# Designing a nanobody against a Paenibacillus ferredoxin

The target was a ferredoxin from Paenibacillus mucilaginosus, one of a family of small iron–sulfur electron carriers. The site spanned a loop region, an acidic helical stretch and the aromatic C-terminus.

Target sequence: MITLKGRQGSKTVEPETGFTIVDMALKHGVEWGFSCLRGTCSRCRCQVVEGAEHLSAPTDEELDNLGDEEIEEGFRLGCQATVRSAGAVTIVHKPYF

Starting nanobody, 117 residues: QVQLVESGGGLVQAGDSLRLSCAASGRTSSIRALGWFRQAPGKERERVASINTRSGGTDYADSVKGRFTISRDNAKRTLYLQMNTLKPEDTAVYYCAAAYPYEGPYWGQGTQVTVSS

The predicted pose of the binder on its target:
């Protein structure tokens, strides 16, 4: 089960392999910021507080945008991170603005 | 402690262009995002444009796409907002904003932009 904590509410949903976090949020009506979907604008920035092993590895775009320190703290870009296996995951939308 | 000072506001007519500047000083090296917000009387402050300081990626509110451009000059520590084809609906106080990974946003004092028809 994936728990998506958006700005105005959260939902716990079934994981869908291959979906980005933004895709999951949109499908299930969780308010999540996004714009470019290319990993450059950081509107979709989020923090994985549980279950990072069930998500794809950080992309070069995420490293360029967030940097090593934020990645190590569990920050991801929701348009880049995808679900790769089932399991408990908790992700909080954490835009800079 | 970051300090943000906006300038370049004024009274213009619909269709005109205007360029806003924001000078940043103090702790500027760890800023991760810079942006412009605006607030019209009786309305909530809204995001206009933002830029990521690492990637240079930009983001715009739908209402300004194609008309406004955010940019920055790292050497001068200055953020810009080029506003073209201004409309009366763009009338607001415009605020420069800075954000850090765990802190922010921090705001400037604002500069008034008034667009008459």
């Amino acid at each position: 089960m994936i728990t998506l904590k958006g700005r105005q509410g959260s939902k716990t949903v079934e994981p869908e392999t291959g979906f980005t976090i933004v895709d999951m949020a949109l499908k299930h009506g969780v308010e999540w910021g996004f714009s470019c979907l290319r990993g450059t604008c950081s509107r979709c920035r989020c923090q994985v507080v549980e279950g990072a092993e069930h998500l794809s590895a950080p992309t070069d775009e995420e490293l360029d945008n967030l940097g090593d320190e934020e990645i190590e703290e569990g920050f991801r870009l929701g348009c880049q991170a995808t679900v790769r296996s089932a399991g408990a995951v908790t992700i909080v939308h954490k835009p800079y603005f | 402690q970051v300090q943000l000072v906006e300038s370049g506001g004024g009274l213009v007519q619909a269709g005109d262009s205007l360029r806003l500047s924001c000078a940043a000083s103090g702790r500027t090296s760890s800023i991760r995002a810079l942006g412009w917000f605006r607030q019209a009387p009786g309305k909530e402050r809204e995001r206009v444009a933002s830029i990521n300081t690492r990637s240079g990626g930009t983001d715009y509110a739908d209402s300004v796409k194609g008309r406004f451009t955010i940019s920055r000059d790292n050497a001068k520590r200055t953020l810009y907002l080029q506003m073209n084809t201004l409309k009366p609906e763009d009338t607001a106080v415009y605020y420069c904003a800075a954000a850090y990974p765990y802190e922010g946003p921090y705001w400037g004092q604002g500069t008034q932009v008034t667009v008459s028809s």

All structures and binding outcomes here were computed, not measured. Residues are numbered sequentially along each chain, without an antibody numbering scheme. Each round mutated the template, meaning the best design up to that point.

## CDR2 and the surrounding contacts

Round 1 introduced p.Asn52Ser/p.Ala97Ile, and predicted affinity went down. The binder's Asn52 had hydrogen-bonded to target Ser42 and Asn65, whereas the shorter serine reached only Asn65. Ile97, in CDR3, packed on target Phe97 as alanine had. Either the lost bond or the added bulk could have been responsible.

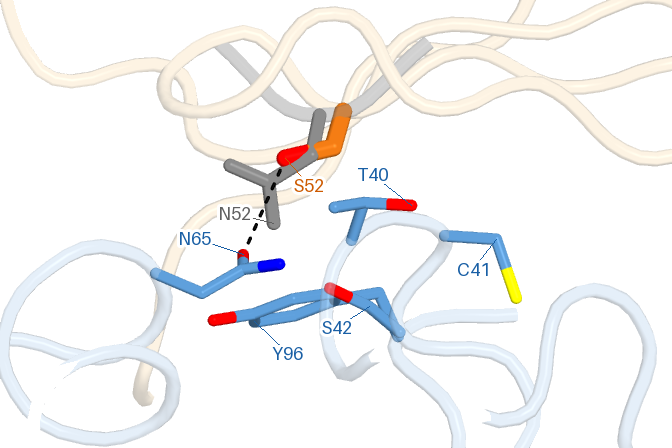
The p.Asn52Ser mutation near target Ser42 and Asn65, with the old side chain gray, the new one orange and target residues blue. The close-ups each come from a single predicted structure, whose polar contacts are dashed; the text goes by what most predictions agree on, which may be fewer bonds.

In round 2, p.Ser50Lys/p.Gly57Val was expected to make binding much weaker. The binder's Ser50 had lain against target Phe97, and Gly57 had grazed target Thr40 and Cys41. The variant could not be placed reliably, so crowding or a buried lysine charge remained conjecture.

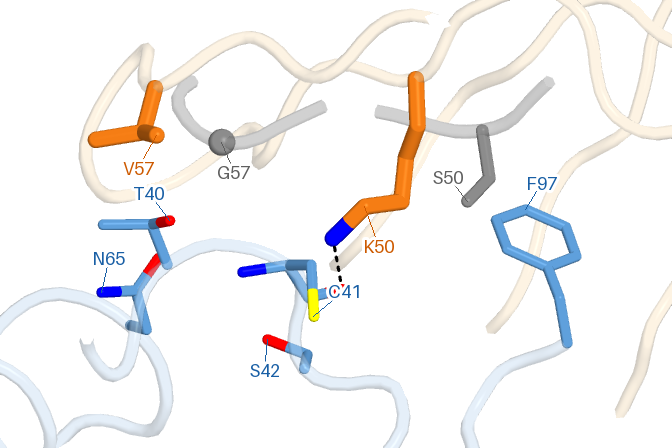
The p.Ser50Lys/p.Gly57Val mutations with target Thr40, Cys41 and Phe97.

Round 3 set p.Ser55Lys/p.Gly57Thr against the template, and its modelled binding was inferior. Lys55 gained a salt bridge to target Asp64, and Thr57 packed on target Thr40. However, serine's hydrogen bonds to target Asn65 and the Thr40 backbone disappeared, as did the bonds from binder Asn52 to target Asn65 and from binder Asp59 to target Ser35. One charge pair apparently could not replace that network.

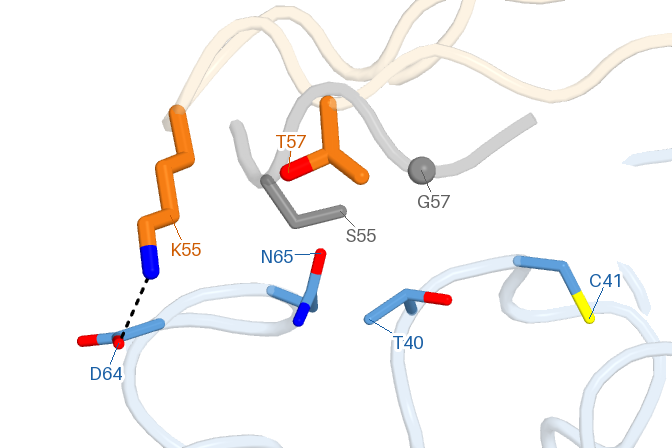
The p.Ser55Lys/p.Gly57Thr mutations with target Thr40, Asp64 and Asn65.

## The helical stretch and its flanks

With p.Arg54Pro/p.Tyr102Phe in round 4, predicted affinity stayed about the same, and the template was kept. The binder's Arg54 had lain along target residues Asp64 to Gly67, while proline touched only Asn65. Phe102, lacking tyrosine's hydroxyl, lost a hydrogen bond to target Glu73 but packed on Glu69, Glu70, Glu73 and Phe75. Gains and losses may have cancelled.

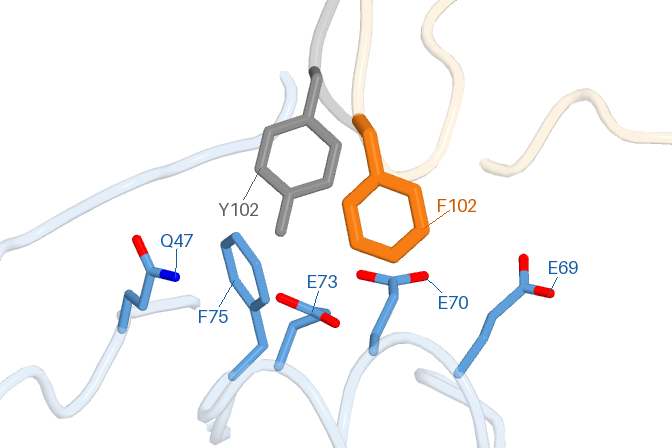
The p.Tyr102Phe mutation with target Glu69, Glu70, Glu73 and Phe75.

There was reason to expect weaker binding from round 5's p.Arg32Lys/p.Asp59Pro. Lys32 preserved the salt bridge to target Glu70 and the packing on Tyr96, and added a bond to the Leu66 backbone. Pro59 packed on target Cys41 and Arg43 but could form neither aspartate's salt bridge to Arg43 nor its hydrogen bond to Ser35. Those losses were the likelier cause.

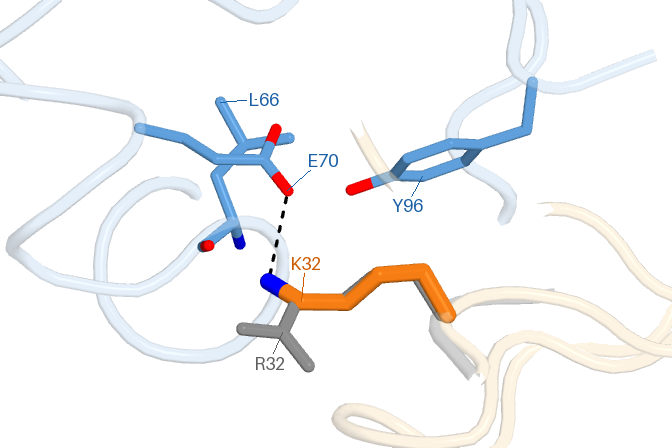
The p.Arg32Lys mutation with target Leu66, Glu70 and Tyr96.

Round 6 compared p.Ser50Val/p.Arg54Leu with the template, and its computed binding was superior. Val50 offered target Phe97 a nonpolar surface in place of a hydroxyl, and Leu54 narrowed arginine's broad contact to target Leu66. Better hydrophobic matching plausibly outweighed two lost CDR2 hydrogen bonds, although neither mutation was tested alone. Both entered the template.

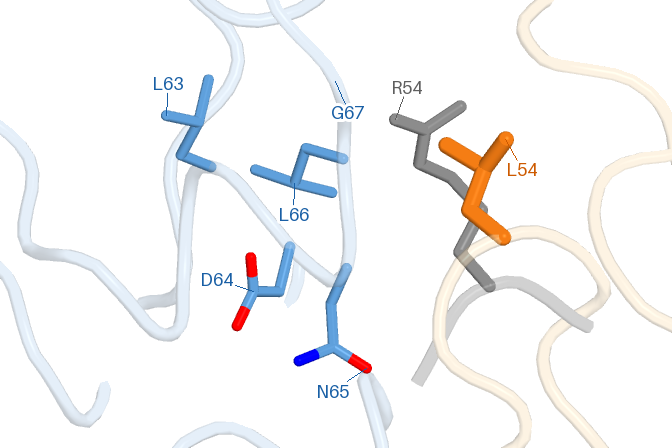
The p.Arg54Leu mutation with target Asp64, Asn65, Leu66 and Gly67.

## The aromatic terminus and the Asn65 region

Predicted affinity fell with p.Pro105Leu in round 7. Both proline and leucine packed on target Phe97, so the contacts did not explain the result. Proline's rigid ring may have helped to shape CDR3.

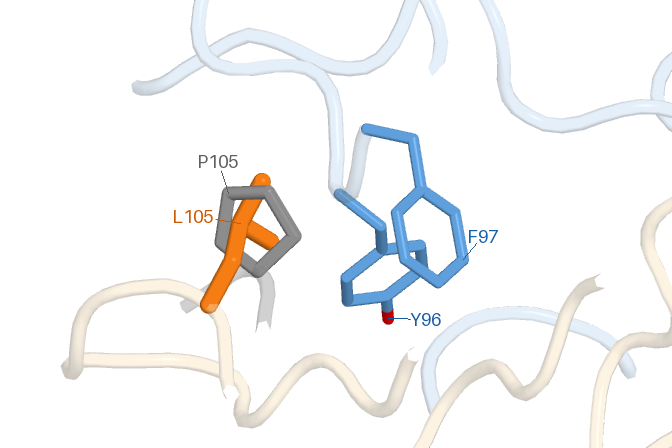
The p.Pro105Leu mutation with target Tyr96 and Phe97.

In round 8, p.Ser55Gln was expected to weaken binding. Glutamine still packed on target Asp64 and Asn65 but lost serine's hydrogen bond to Asn65. The longer side chain probably carried its polar group beyond that partner.

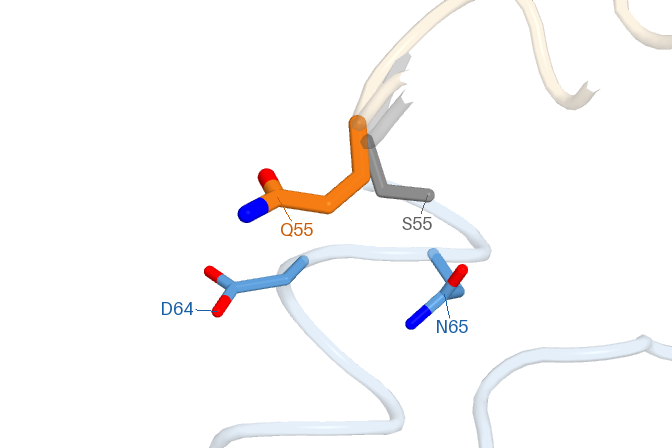
The p.Ser55Gln mutation with target Asp64 and Asn65.

Round 9 tested p.Leu54Asp, whose modelled binding was inferior to the template's. Leucine's packing on target Leu66 gave way to a faint contact with target Asp64. A carboxylate beside another acid was probably unfavorable, even though binder Arg32 gained contacts with target Asn65 and Leu66.

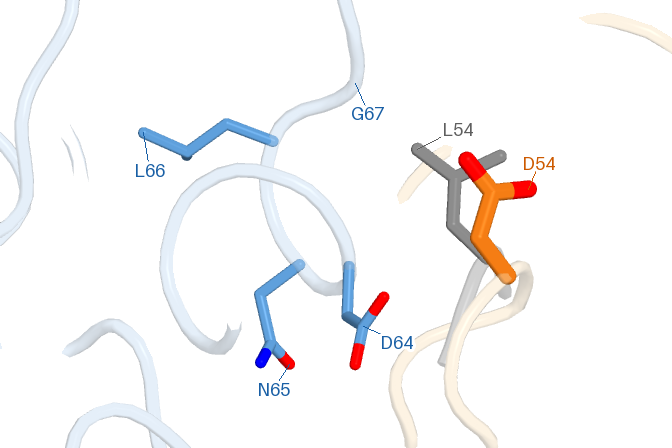
The p.Leu54Asp mutation with target Asp64 and Leu66.

With p.Gly57Asn in round 10, predicted affinity went up. Glycine had only brushed target Thr40, whereas asparagine packed against it and hydrogen-bonded to target Asn65. The amide seemed to fill unused space with a suitable polar partner, although binder Leu54 no longer packed on target Leu66. Asn57 was carried forward.

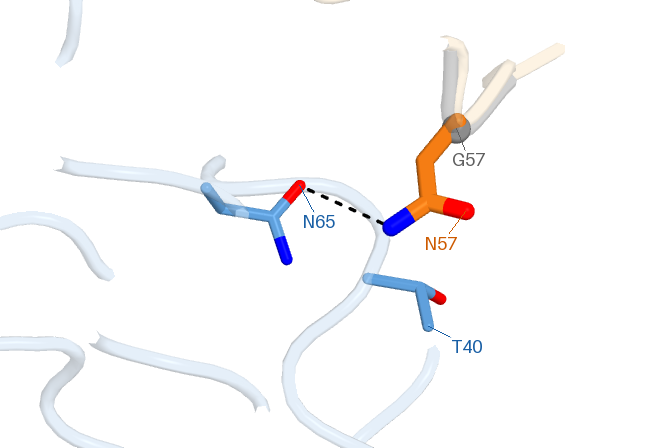
The p.Gly57Asn mutation with target Thr40 and Asn65.

## CDR3, CDR1 and their neighbors

There was reason to expect stronger binding from round 11's p.Pro101Met/p.Tyr102Asn. Met101 kept the backbone hydrogen bond to target Arg45 and extended proline's packing on Glu70 to Glu69, Glu73 and Phe75. Asn102 gave up tyrosine's contacts with target Glu73 and scarcely reached Phe75, while binder Arg32 gained a salt bridge to target Glu69. Flexible methionine appeared to take over the surface that tyrosine had covered, and the pair joined the template.

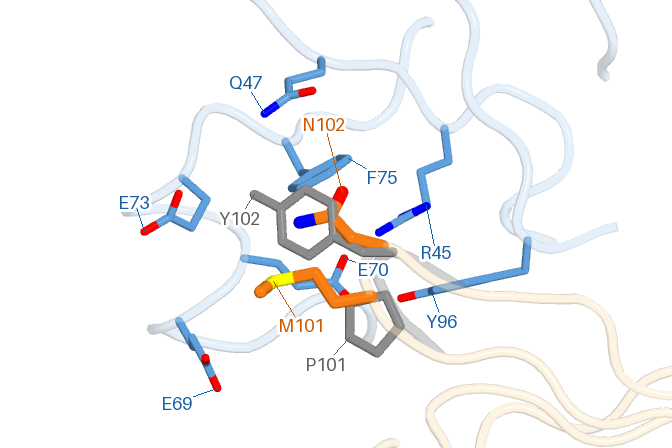
The p.Pro101Met/p.Tyr102Asn mutations with target Arg45, Glu69, Glu70, Glu73 and Phe75.

Round 12 set p.Leu34Ile against the template, and computed binding was essentially indistinguishable. Both isomers made only marginal contact with target Phe97, which fitted the small effect. Leu34 stayed.

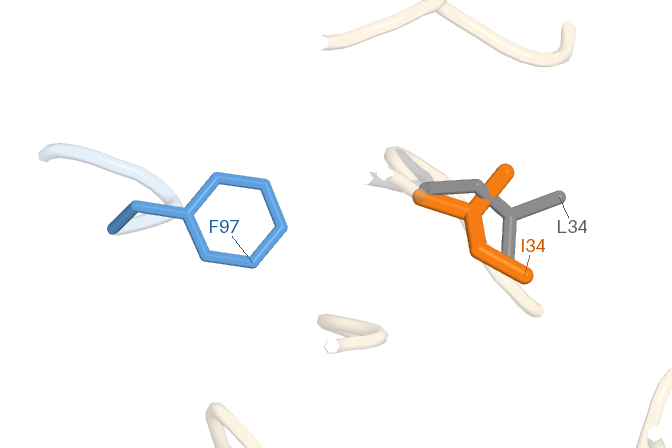
The p.Leu34Ile mutation with target Phe97.

Predicted affinity dropped sharply with p.Ser55Thr/p.Ala99Met in round 13. Threonine kept a hydroxyl yet lost the hydrogen bond to target Asn65 and the packing on Asp64. Met99 touched target Tyr96 and Phe97 as alanine had, so its bulk found no new partner and may have crowded the rings.

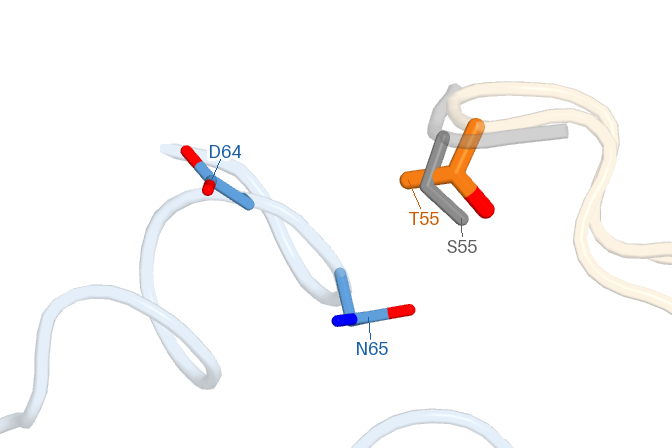
The p.Ser55Thr mutation with target Asp64 and Asn65.

## The polar network and the edges of the aromatic contact

In round 14, p.Asn52Thr/p.Ser55Tyr was expected to make binding far weaker. Thr52 lost asparagine's bond to the backbone of target Asn65, and Tyr55 packed only on target Asp64. Binder Asn57 also lost its bond to Asn65. All three hydrogen bonds from CDR2 to that residue were thus gone, a likely reason for the decline.

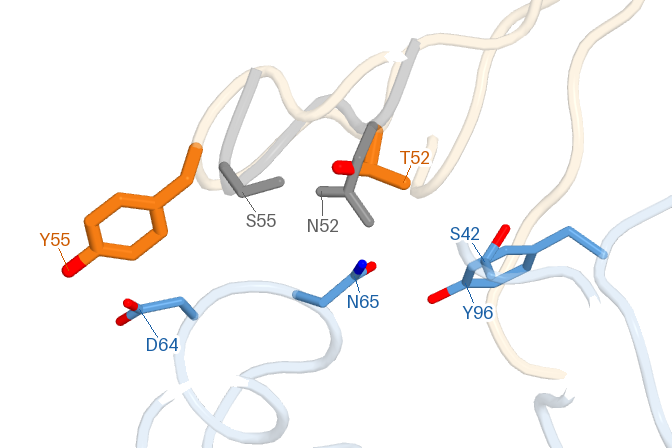
The p.Asn52Thr/p.Ser55Tyr mutations with target Ser42, Asp64 and Asn65.

Round 15 compared p.Gly35Tyr/p.Leu54Ala with the template, and its modelled binding was far inferior. The binder's Gly35 had just touched target Phe97. The nanobody now adopted a different pose, with Tyr35 packing on and hydrogen-bonding to target Asp23, and Ala54 making no consistent contact. The large ring may not have fitted the original arrangement.

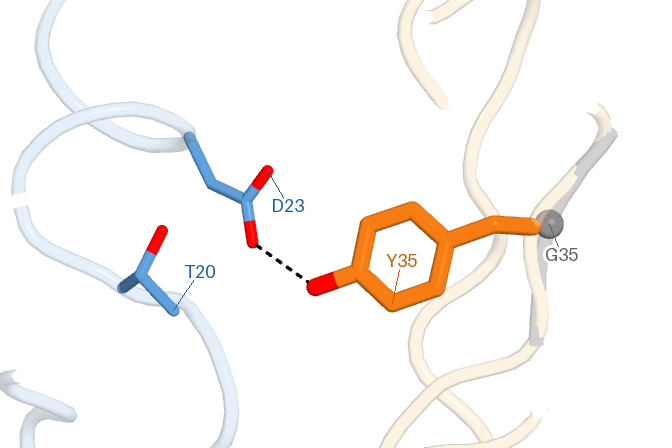
The p.Gly35Tyr mutation with target Thr20 and Asp23, with the old binder laid onto the new pose.

With p.Gly35Glu alone in round 16, predicted affinity fell steeply. No reliable pose emerged, so the new contacts were unknown. Together with the tyrosine result, this suggested that there was little room for a large side chain beside target Phe97.

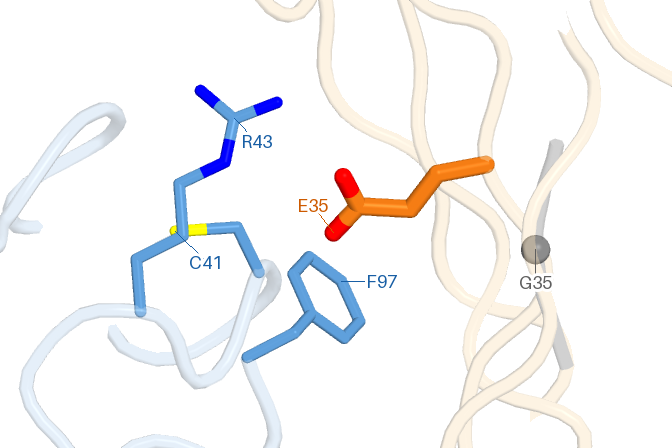
The p.Gly35Glu mutation with target Cys41, Arg43 and Phe97.

## The charged contacts

There was reason to expect much weaker binding from round 17's p.Arg32Gln/p.Ala99Val. Neutral Gln32 hydrogen-bonded to target Glu70 but lost arginine's salt bridges to Glu69 and Glu70. Val99 retained alanine's contacts with target Tyr96 and Phe97. Lost charge, added bulk or both could have accounted for the result.

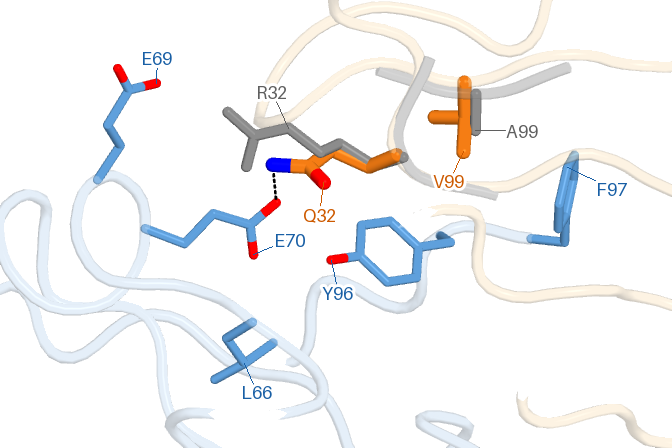
The p.Arg32Gln/p.Ala99Val mutations with target Glu69, Glu70, Tyr96 and Phe97.

Round 18 tested p.Arg32Ile/p.Ser55Arg, whose computed binding was far inferior to the template's. Ile32 kept only the packing on target Tyr96, abandoning both glutamates. Arg55, like lysine earlier, traded the hydrogen bond to target Asn65 for a salt bridge to Asp64. Positive charge at this spot apparently did not compensate for the losses.

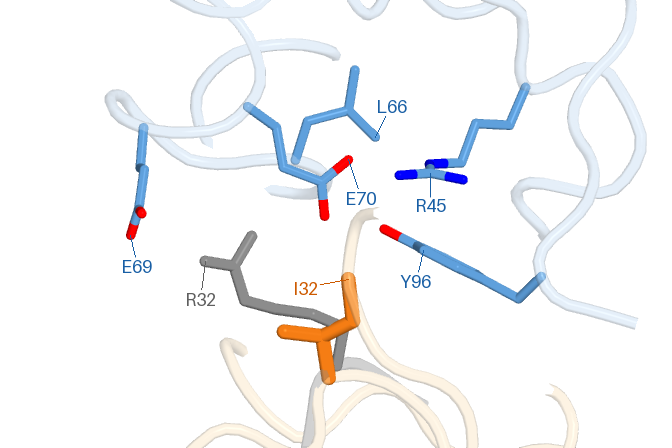
The p.Arg32Ile mutation with target Glu69, Glu70 and Tyr96.

Predicted affinity went down with p.Asn52Asp/p.Asp59Glu in round 19. Glu59 kept the salt bridge to target Arg43 and gained a hydrogen bond to Ser35. Asp52, lacking asparagine's donor group, lost the bond to the backbone of target Asn65. Binder Arg32 gained hydrogen bonds but lost its salt bridge to target Glu69. The losses seemingly outweighed the gains.

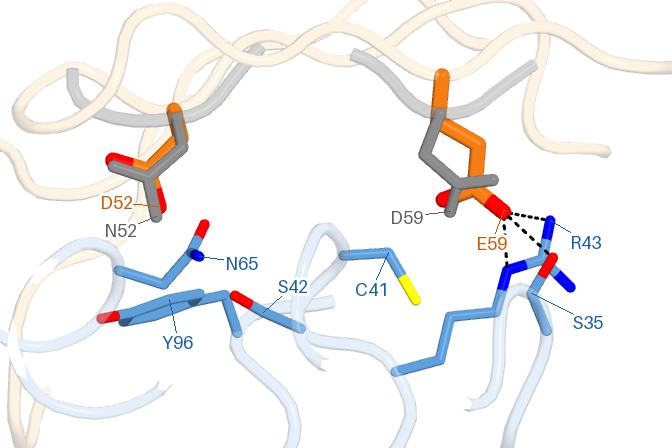
The p.Asn52Asp/p.Asp59Glu mutations with target Ser35, Arg43 and Asn65.

## The whole interface

The best design was the template from round 11, carrying p.Ser50Val/p.Arg54Leu/p.Gly57Asn/p.Pro101Met/p.Tyr102Asn. It was predicted to bind far better than the starting nanobody, and its interface was modelled with confidence.

Final sequence: QVQLVESGGGLVQAGDSLRLSCAASGRTSSIRALGWFRQAPGKERERVAVINTLSGNTDYADSVKGRFTISRDNAKRTLYLQMNTLKPEDTAVYYCAAAYMNEGPYWGQGTQVTVSS

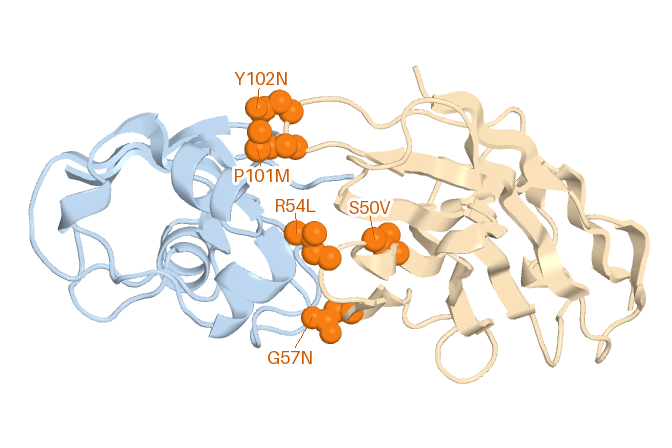
The final complex, with the target pale blue, the binder pale orange and side chains that differ from the start shown as orange spheres.

Around target Tyr96 and Phe97, the predictions favored a compact, nonpolar lining of binder Ala33, Val50, Ala97, Ala99 and Pro105, alongside Phe37 and an unobstructive Gly35. At target Asn65, they favored short, neutral hydrogen-bonding side chains: binder Asn52, Ser55 and Asn57. They also favored binder Arg32 opposite target Glu69 and Glu70, binder Asp59 opposite target Arg43, and binder Met101 lying across the acidic helix and target Phe75.

The predictions argued against large side chains at binder position 35, an acid at 54 and leucine at 105. Every variant that replaced binder Ser55 also had weaker predicted binding. Added bulk at binder positions 97 and 99 and loss of charge at 32 or 59 looked best avoided too, though those changes were only tested alongside other mutations.